The target is an SH3b domain-containing protein from Desulfovibrionaceae. The site of interest spans several strands and their neighbouring loops, where hydrophobic side chains sit beside charged ones. The binder is a 115-residue nanobody. Every structure and outcome here is a computed prediction, not a laboratory measurement.

Target sequence: MKRQYKWIVGMVLGIAASGMFSAASAAPITGTVLAGFTGLPLRNCQGTYCGELAKLPFRQPLNILVNDREGWAYVDVAGTGQRGWVCLDNTTQ

Starting nanobody: QLQLVESGGGLVQAGGSMRLSCAASRNIRFLLMGWHRQAPGKQRELVAKIVLEFTKYADSVKGRFTISRDNTKNTVYLQMNSLKVEDTAVYYCAAGYGDDDDYYWGQGTQVTVSS

Predicted structure:
């Protein structure tokens, strides 16, 4: 059954061959960042508490598909076909 | 250009329900979509947002409002239940691209909750 990931955020700020398989809808790539350290977690949701899908090598290129505007981006891991959430504070140019 | 068109607003009695729709001119699958509202004399505030399958709500609407999307129709919805006079505002649909800090905005739709 589908898994719904919700994040509950308080009002703190208000004061996360190979590759694209769908021929009908290519994901837009709107920016690129690099993994900021060896072992950067690729996660299944937007939080440090979320499960890890992979550990990324230093400077792994990451193509941003969507930014949650809360410090996390859903990325396509360049050259691998993997997707997941990364903490943008742990990325670099 | 991405265009967003809201519909479904109007006058409703307190305790009632209303559903807003936001039709987008492009595919919305990988967009941050949201609803914001602005009451007279107040700043625009986030009501709800959705990115992929993940949702977030303002505390004032949790349990009463539900954001959802239908990617086949490029449409985002806001189901508003148990409406209060304090929910009276112009409601705006918003869309954000990946690394862009700006939003695309709809024209807004008035929601008026009468007691």
């Amino acid at each position: 059954m589908k898994r719904q990931y919700k994040w509950i955020v308080g009002m703190v700020l208000g004061i996360a061959a190979s590759g694209m398989f769908s021929a009908a809808s290519a994901a837009p790539i709107t920016g690129t960042v690099l993994a900021g350290f060896t072992g950067l977690p690729l996660r299944n949701c937007q939080g440090t508490y979320c499960g890890e899908l992979a550990k990324l090598p230093f400077r792994q290129p990451l193509n941003i598909l969507v930014n949650d505007r809360e410090g996390w981006a859903y990325v396509d891991v360049a050259g691998t076909g993997q997707r997941g959430w990364v903490c943008l504070d742990n990325t670099t140019q | 250009q991405l265009q967003l068109v809201e519909s479904g607003g109007g006058l409703v009695q307190a305790g009632g329900s209303m559903r807003l729709s936001c039709a987008a001119s492009r595919n919305i699958r990988f967009l941050l979509m949201g609803w914001h509202r602005q009451a007279p004399g107040k700043q625009r505030e986030l009501v709800a947002k959705i990115v992929l399958e993940f949702t977030k709500y303002a505390d004032s609407v949790k349990g009463r409002f539900t954001i959802s999307r239908d990617n086949t129709k490029n449409t985002v919805y806001l189901q508003m239940n148990s409406l209060k006079v304090e929910d009276t505002a112009v409601y705006y649909c918003a869309a954000g691209y990946g690394d862009d800090d700006d939003y695309y905005w709809g024209q807004g739709t008035q929601v008026t909750v009468s007691s």

Residues are numbered sequentially along each chain, not by an antibody scheme. At the start, the nanobody's CDR1 and CDR2 loops cover a hydrophobic surface around target L65, V66, Y74 and W85. Binder K49 and K56 form salt bridges with target E70, and the CDR3 backbone hydrogen-bonds to target R69. Each step changes the template, meaning the best design so far, and is judged against it.

## Step 1: L52W/E53Q/D101E

Does L52W/E53Q/D101E raise, lower or preserve binding?

Result: It lowers predicted binding, so the template stays.

In CDR2, L52 rests against target Y74 and W85, while E53 has no lasting partner. In CDR3, the D101 backbone bonds to target R69. The variant cannot be placed reliably on the target. Tryptophan may be too bulky at 52, but the changes are not tested separately.

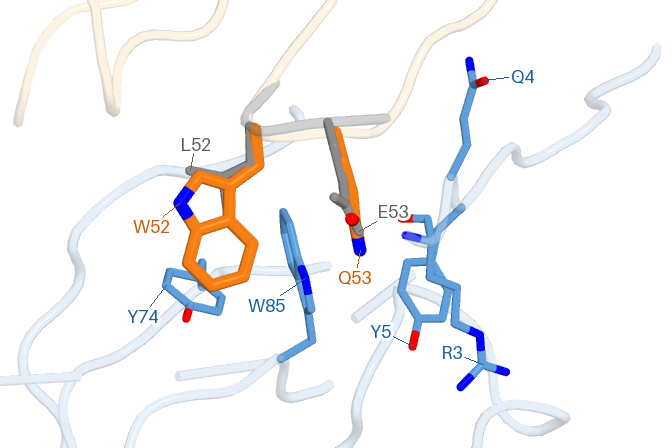
L52W and E53Q near target Y5, Y74 and W85, with old side chains in gray, new ones in orange and target residues in blue. Dashes in these pictures mark polar contacts in a single prediction; a bond that most other predictions lack is treated as absent in the text.

## Step 2: F54V/Y97T/D102Q

Does binding survive F54V/Y97T/D102Q intact?

Result: No, it is predicted to weaken, and the changes are dropped.

F54 in CDR2 lies against target C45, Q46 and W85, whereas binder Y97 and D102 hold target R69 through their backbones. No dependable binding mode emerges for the variant. Trading a broad aromatic ring for a small valine is one plausible cause.

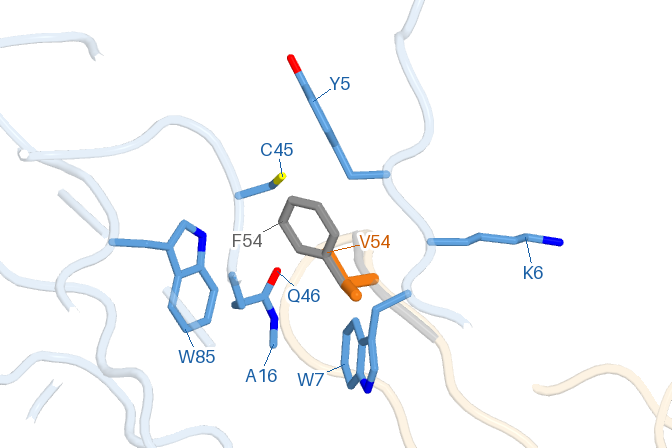
F54V beside target C45, Q46 and W85.

## Step 3: Y97A/G98D/D99T

In which direction, if any, does Y97A/G98D/D99T move binding?

Result: Downward. Modelled binding deteriorates, and the template stands.

These consecutive CDR3 residues make backbone hydrogen bonds to target R69, N67 and T30, respectively. The variant's contacts are uncertain. Glycine allows backbone angles that other residues resist, so replacing it along with both neighbours may reshape the loop.

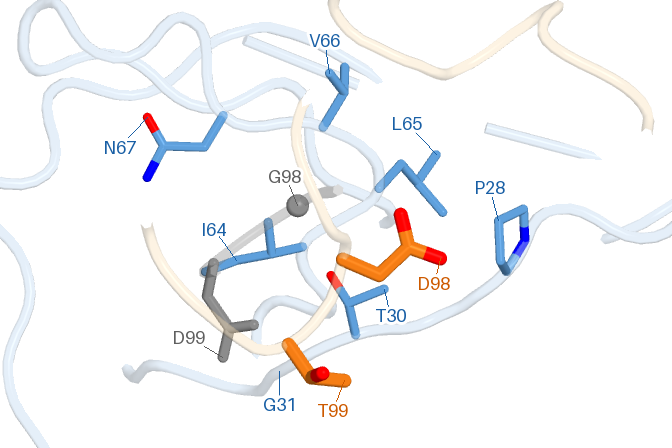
G98D and D99T near target T30 and N67.

## Step 4: F30L/F54I/D99L

Compared with the template, does F30L/F54I/D99L improve binding?

Result: No, predicted binding declines, and the variant is set aside.

F30 in CDR1 nestles against target A27, P28, L65 and Y74. Its ring goes, as does that of binder F54, and leucine replaces D99, whose backbone bonds to target T30. The complex becomes poorly defined, perhaps because smaller aliphatic side chains cannot cover what the rings do.

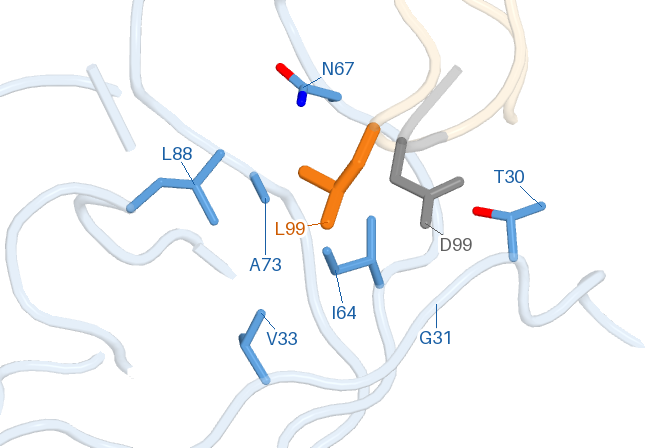
D99L near target T30, G31 and I64.

## Step 5: D101W

Would swapping the template for D101W improve our binder?

Result: No, it is a predicted setback, so we keep the template.

D101 in CDR3 bonds to target R69 through its backbone, yet tryptophan here leaves the nanobody without a convincing position. The side chain seems to matter anyway: bulk may disturb the loop, or a negative charge may help near the arginine.

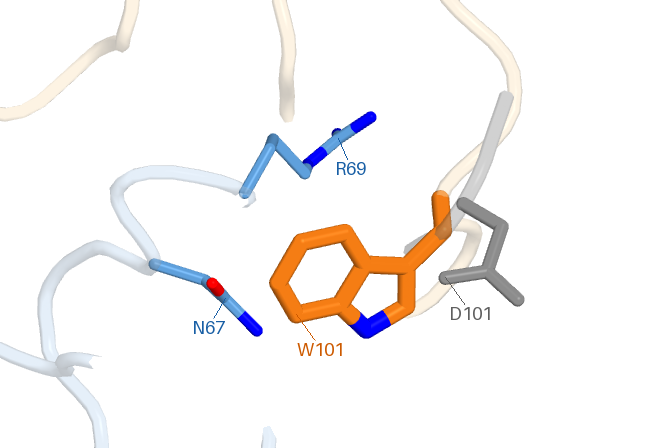
D101W with target N67 and R69.

## Step 6: L32R

Does L32R reduce binding?

Result: Yes, it reduces computed binding and is discarded.

L32 in CDR1 leans on target R69. Arginine would put a positive charge against another one, and that repulsion could explain why the variant has no trustworthy fit.

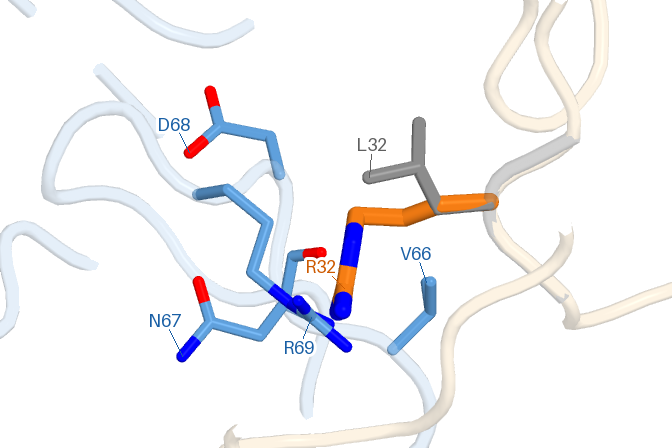
L32R beside target D68 and R69.

## Step 7: Y97A/D102G/Y103I

Is binding raised, lowered or preserved by Y97A/D102G/Y103I?

Result: Predicted binding is lowered, leaving the template unchanged.

In CDR3, Y97 and D102 make backbone bonds to target R69, which binder Y103 only grazes. The variant's placement is unresolved, and the old contacts do not reveal which change is responsible.

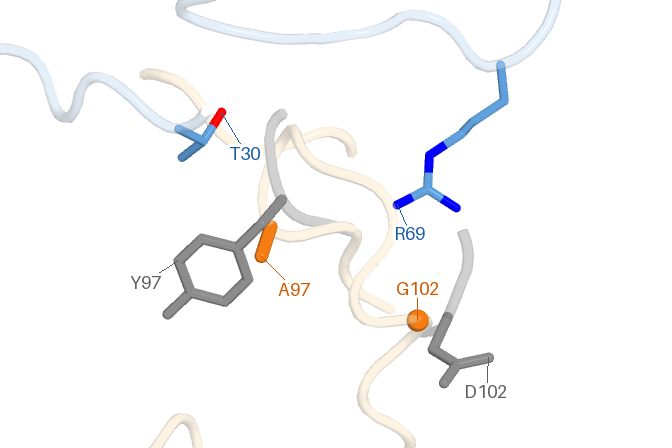
Y97A and D102G with target T30 and R69.

## Step 8: L32R/V51I/Y103L

Does binding come through L32R/V51I/Y103L intact?

Result: No, it weakens in the prediction, and nothing is kept.

V51 in CDR2 touches target V66 and W85, while binder Y103 is peripheral. Again there is no reliable complex. L32R is unfavourable alone, so this says little about the other changes.

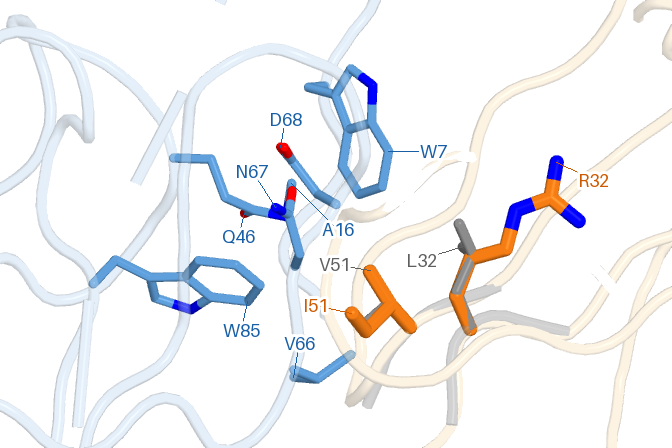
V51I and L32R near target V66, D68 and W85.

## Step 9: V51W/K56N/D99I

Which way does binding move with V51W/K56N/D99I?

Result: Neither way. Predicted binding is about the same, and the template stays.

Binder W51 keeps target V66 and W85 and also reaches A27, L65 and Y74. K56N gives up a salt bridge to target E70, and D99I exchanges a backbone bond to target T30 for packing.

The nanobody shifts: its K49 gains a salt bridge to target D68, but its F30 and L52 both lose target Y74. Gains and losses appear to cancel.

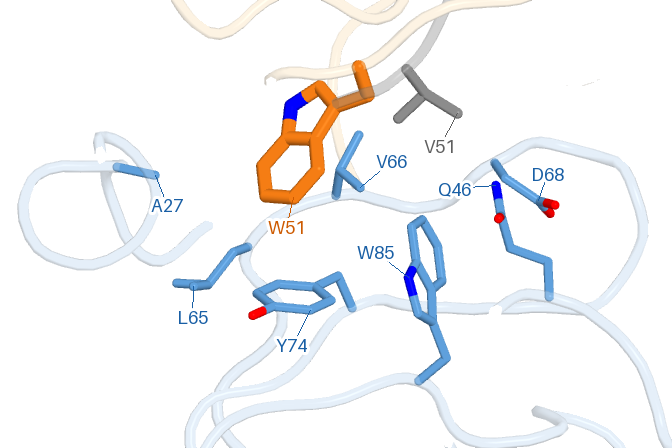
V51W among target A27, L65, V66, Y74 and W85.

## Step 10: D102G

Does the D102G version bind better than the template?

Result: Yes, predicted binding improves, and this becomes the template.

This CDR3 position bonds to target R69 through its backbone both before and after, so the contacts do not explain the gain. Glycine may let the loop hold that bond with less strain. The same change is part of step 7, a reminder that a combination can hide a useful member.

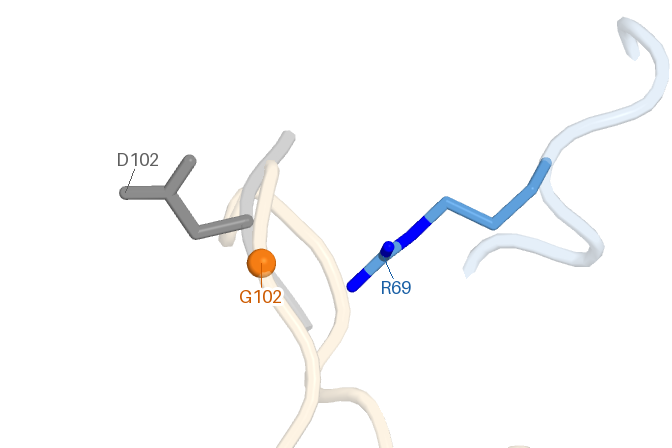
D102G beside target R69.

## Step 11: G98N

Would replacing the template with G98N give us a better binder?

Result: No, it is a computed setback and is not adopted.

In the current template, G98 only brushes target T30 and R69. Asparagine hydrogen-bonds to the backbone of target I64 and L65 and meets V66, while the nanobody moves and brings its L52 against target V66 too. The added contacts may come at the cost of a less favourable overall fit.

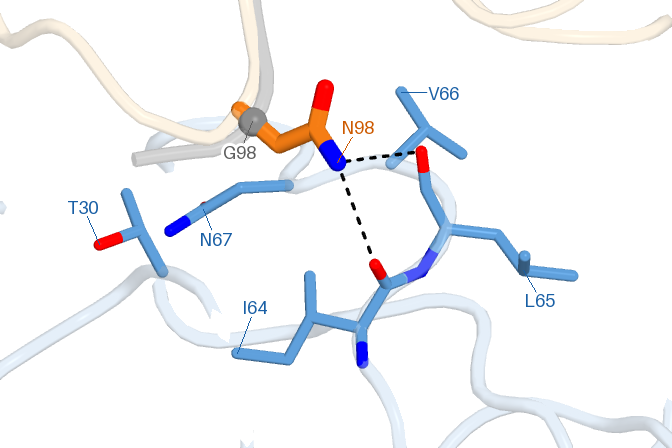
G98N with target I64, L65 and V66.

## Step 12: G96A/Y97N/G98N

Does G96A/Y97N/G98N reduce binding?

Result: No, it greatly increases predicted binding, and all three changes join the template.

In CDR3, A96 still only skims target R69, and N97 preserves the backbone bond to it. Binder N98 now rests on target T30. As the nanobody repositions, its L32 adds target D68 and its K49 stops packing against target E70.

Since G98N alone is unfavourable, the gain seems to need one or both of the other changes, which may steer the loop into a different shape.

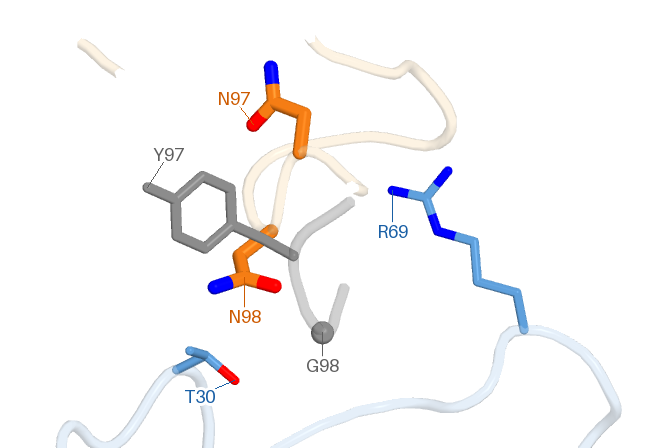
Y97N and G98N with target T30 and R69.

## Step 13: R29K/L32R/A58K

Does R29K/L32R/A58K strengthen, weaken or preserve binding?

Result: It sharply weakens predicted binding, so the template holds.

R29K keeps a positive charge at a CDR1 position near target R83, and A58 in CDR2 scarcely meets target Y5. Binder L32 sits against target D68 and R69. The variant has no well-defined position, and step 6 makes L32R the leading suspect.

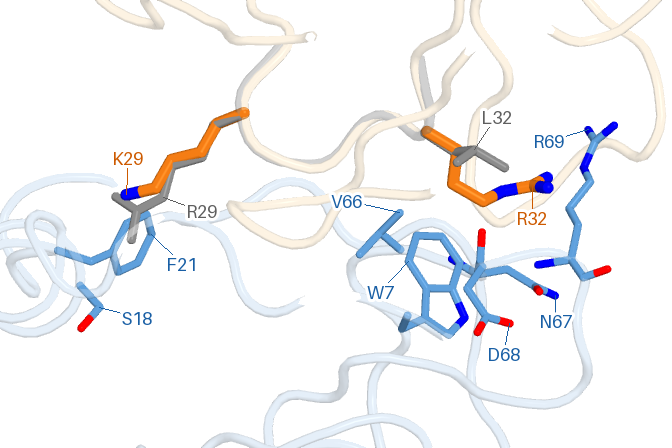
L32R and R29K, with target V66, D68 and R69 in view.

## Step 14: R29P/Y57F/A58K

Does binding withstand R29P/Y57F/A58K?

Result: No, modelled binding is far weaker, and the changes are dropped.

None of the new residues holds a steady contact, so the packing of CDR2's Y57 against target I8 disappears. Binder F30 also loses target Y74, and binder L52 loses target W85, although binder K49 gains contacts with target D68 and E70. Proline might distort CDR1 next to F30, but its effect is not isolated.

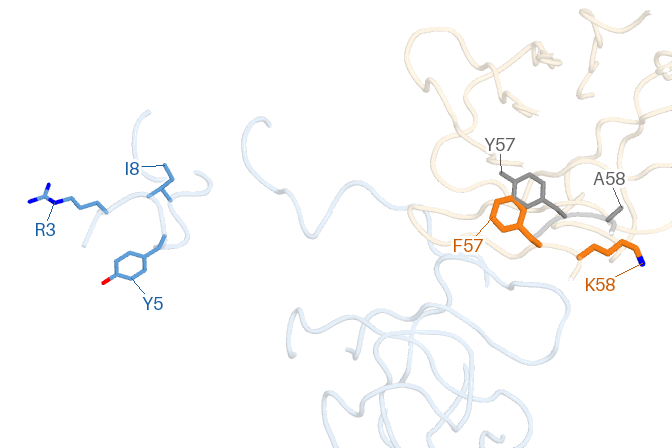
Y57F and A58K near target R3, Y5 and I8.

## Step 15: R29E/Y57Q/D101E

In which direction does R29E/Y57Q/D101E take binding?

Result: Upward. Predicted binding improves, and this becomes the template.

R29E removes a positive charge near target R83 without forming a stable contact. Binder Q57 only brushes target Y5 and I8, and E101 retains both the negative charge and the backbone bond to target R69. Relief of repulsion is plausible, but R29P also removes that charge in a much poorer variant, and no single change can take the credit.

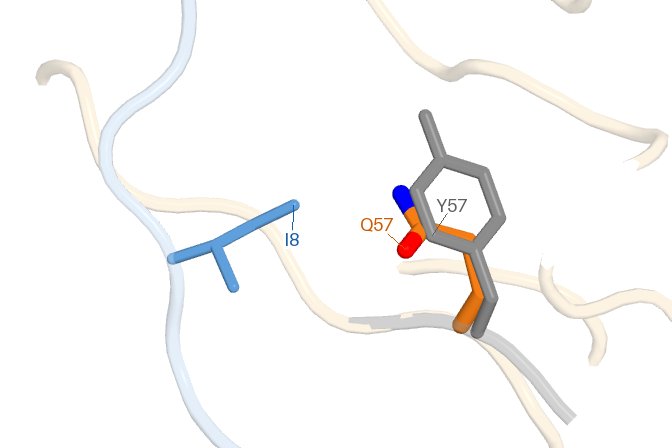
Y57Q beside target I8.

## Step 16: K56E

Would trading the template for K56E be an improvement?

Result: No, it is a predicted setback, and lysine stays.

K56 in CDR2 lies along target Y5, K6 and W7 and forms a salt bridge with target E70. Glutamate loses those contacts and sets one negative charge beside another, the likely reason for the decline.

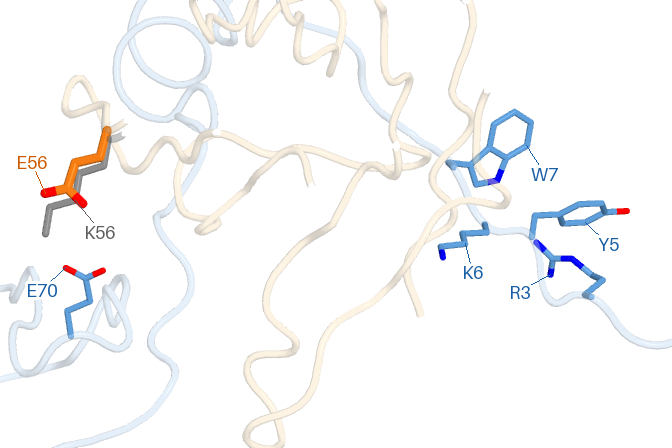
K56E among target Y5, K6, W7 and E70.

## What this target wants

The best design comes from step 15 and carries R29E/Y57Q/G96A/Y97N/G98N/D101E/D102G. It is predicted to bind far better than the start, with a confidently modelled interface.

Final nanobody: QLQLVESGGGLVQAGGSMRLSCAASRNIEFLLMGWHRQAPGKQRELVAKIVLEFTKQADSVKGRFTISRDNTKNTVYLQMNSLKVEDTAVYYCAAANNDDEGYYWGQGTQVTVSS

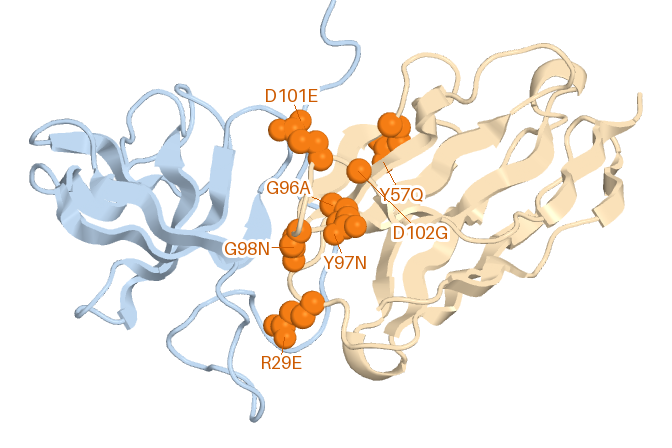
The final complex, with the target in pale blue, the binder in pale orange and side chains that differ from the start as orange spheres.

The predictions favor a hydrophobic centre, with aromatic binder F30 and F54 and aliphatic V51 and L52 covering the surface around target L65, V66, Y74 and W85. Beside it, they favor lysines at binder 49 and 56 for target E70, and leucine at 32 against target D68 and R69. CDR2 also engages the target's N-terminal stretch, packing against W7 and pairing the backbones of binder E53 and T55 with target G10 and I8.

CDR3 holds target R69 through the backbones of N97, D100, E101 and G102, so its side chains probably matter largely for loop shape. The favored loop combines A96, N97 and N98 with an acidic residue at 101 and glycine at 102.

On the binder, the predictions argue against arginine at 32, glutamate at 56, tryptophan at 101 and G98N without its accompanying changes. More tentatively, they discourage removing the rings at 30 and 54 or leaving a positive charge at 29, near target R83.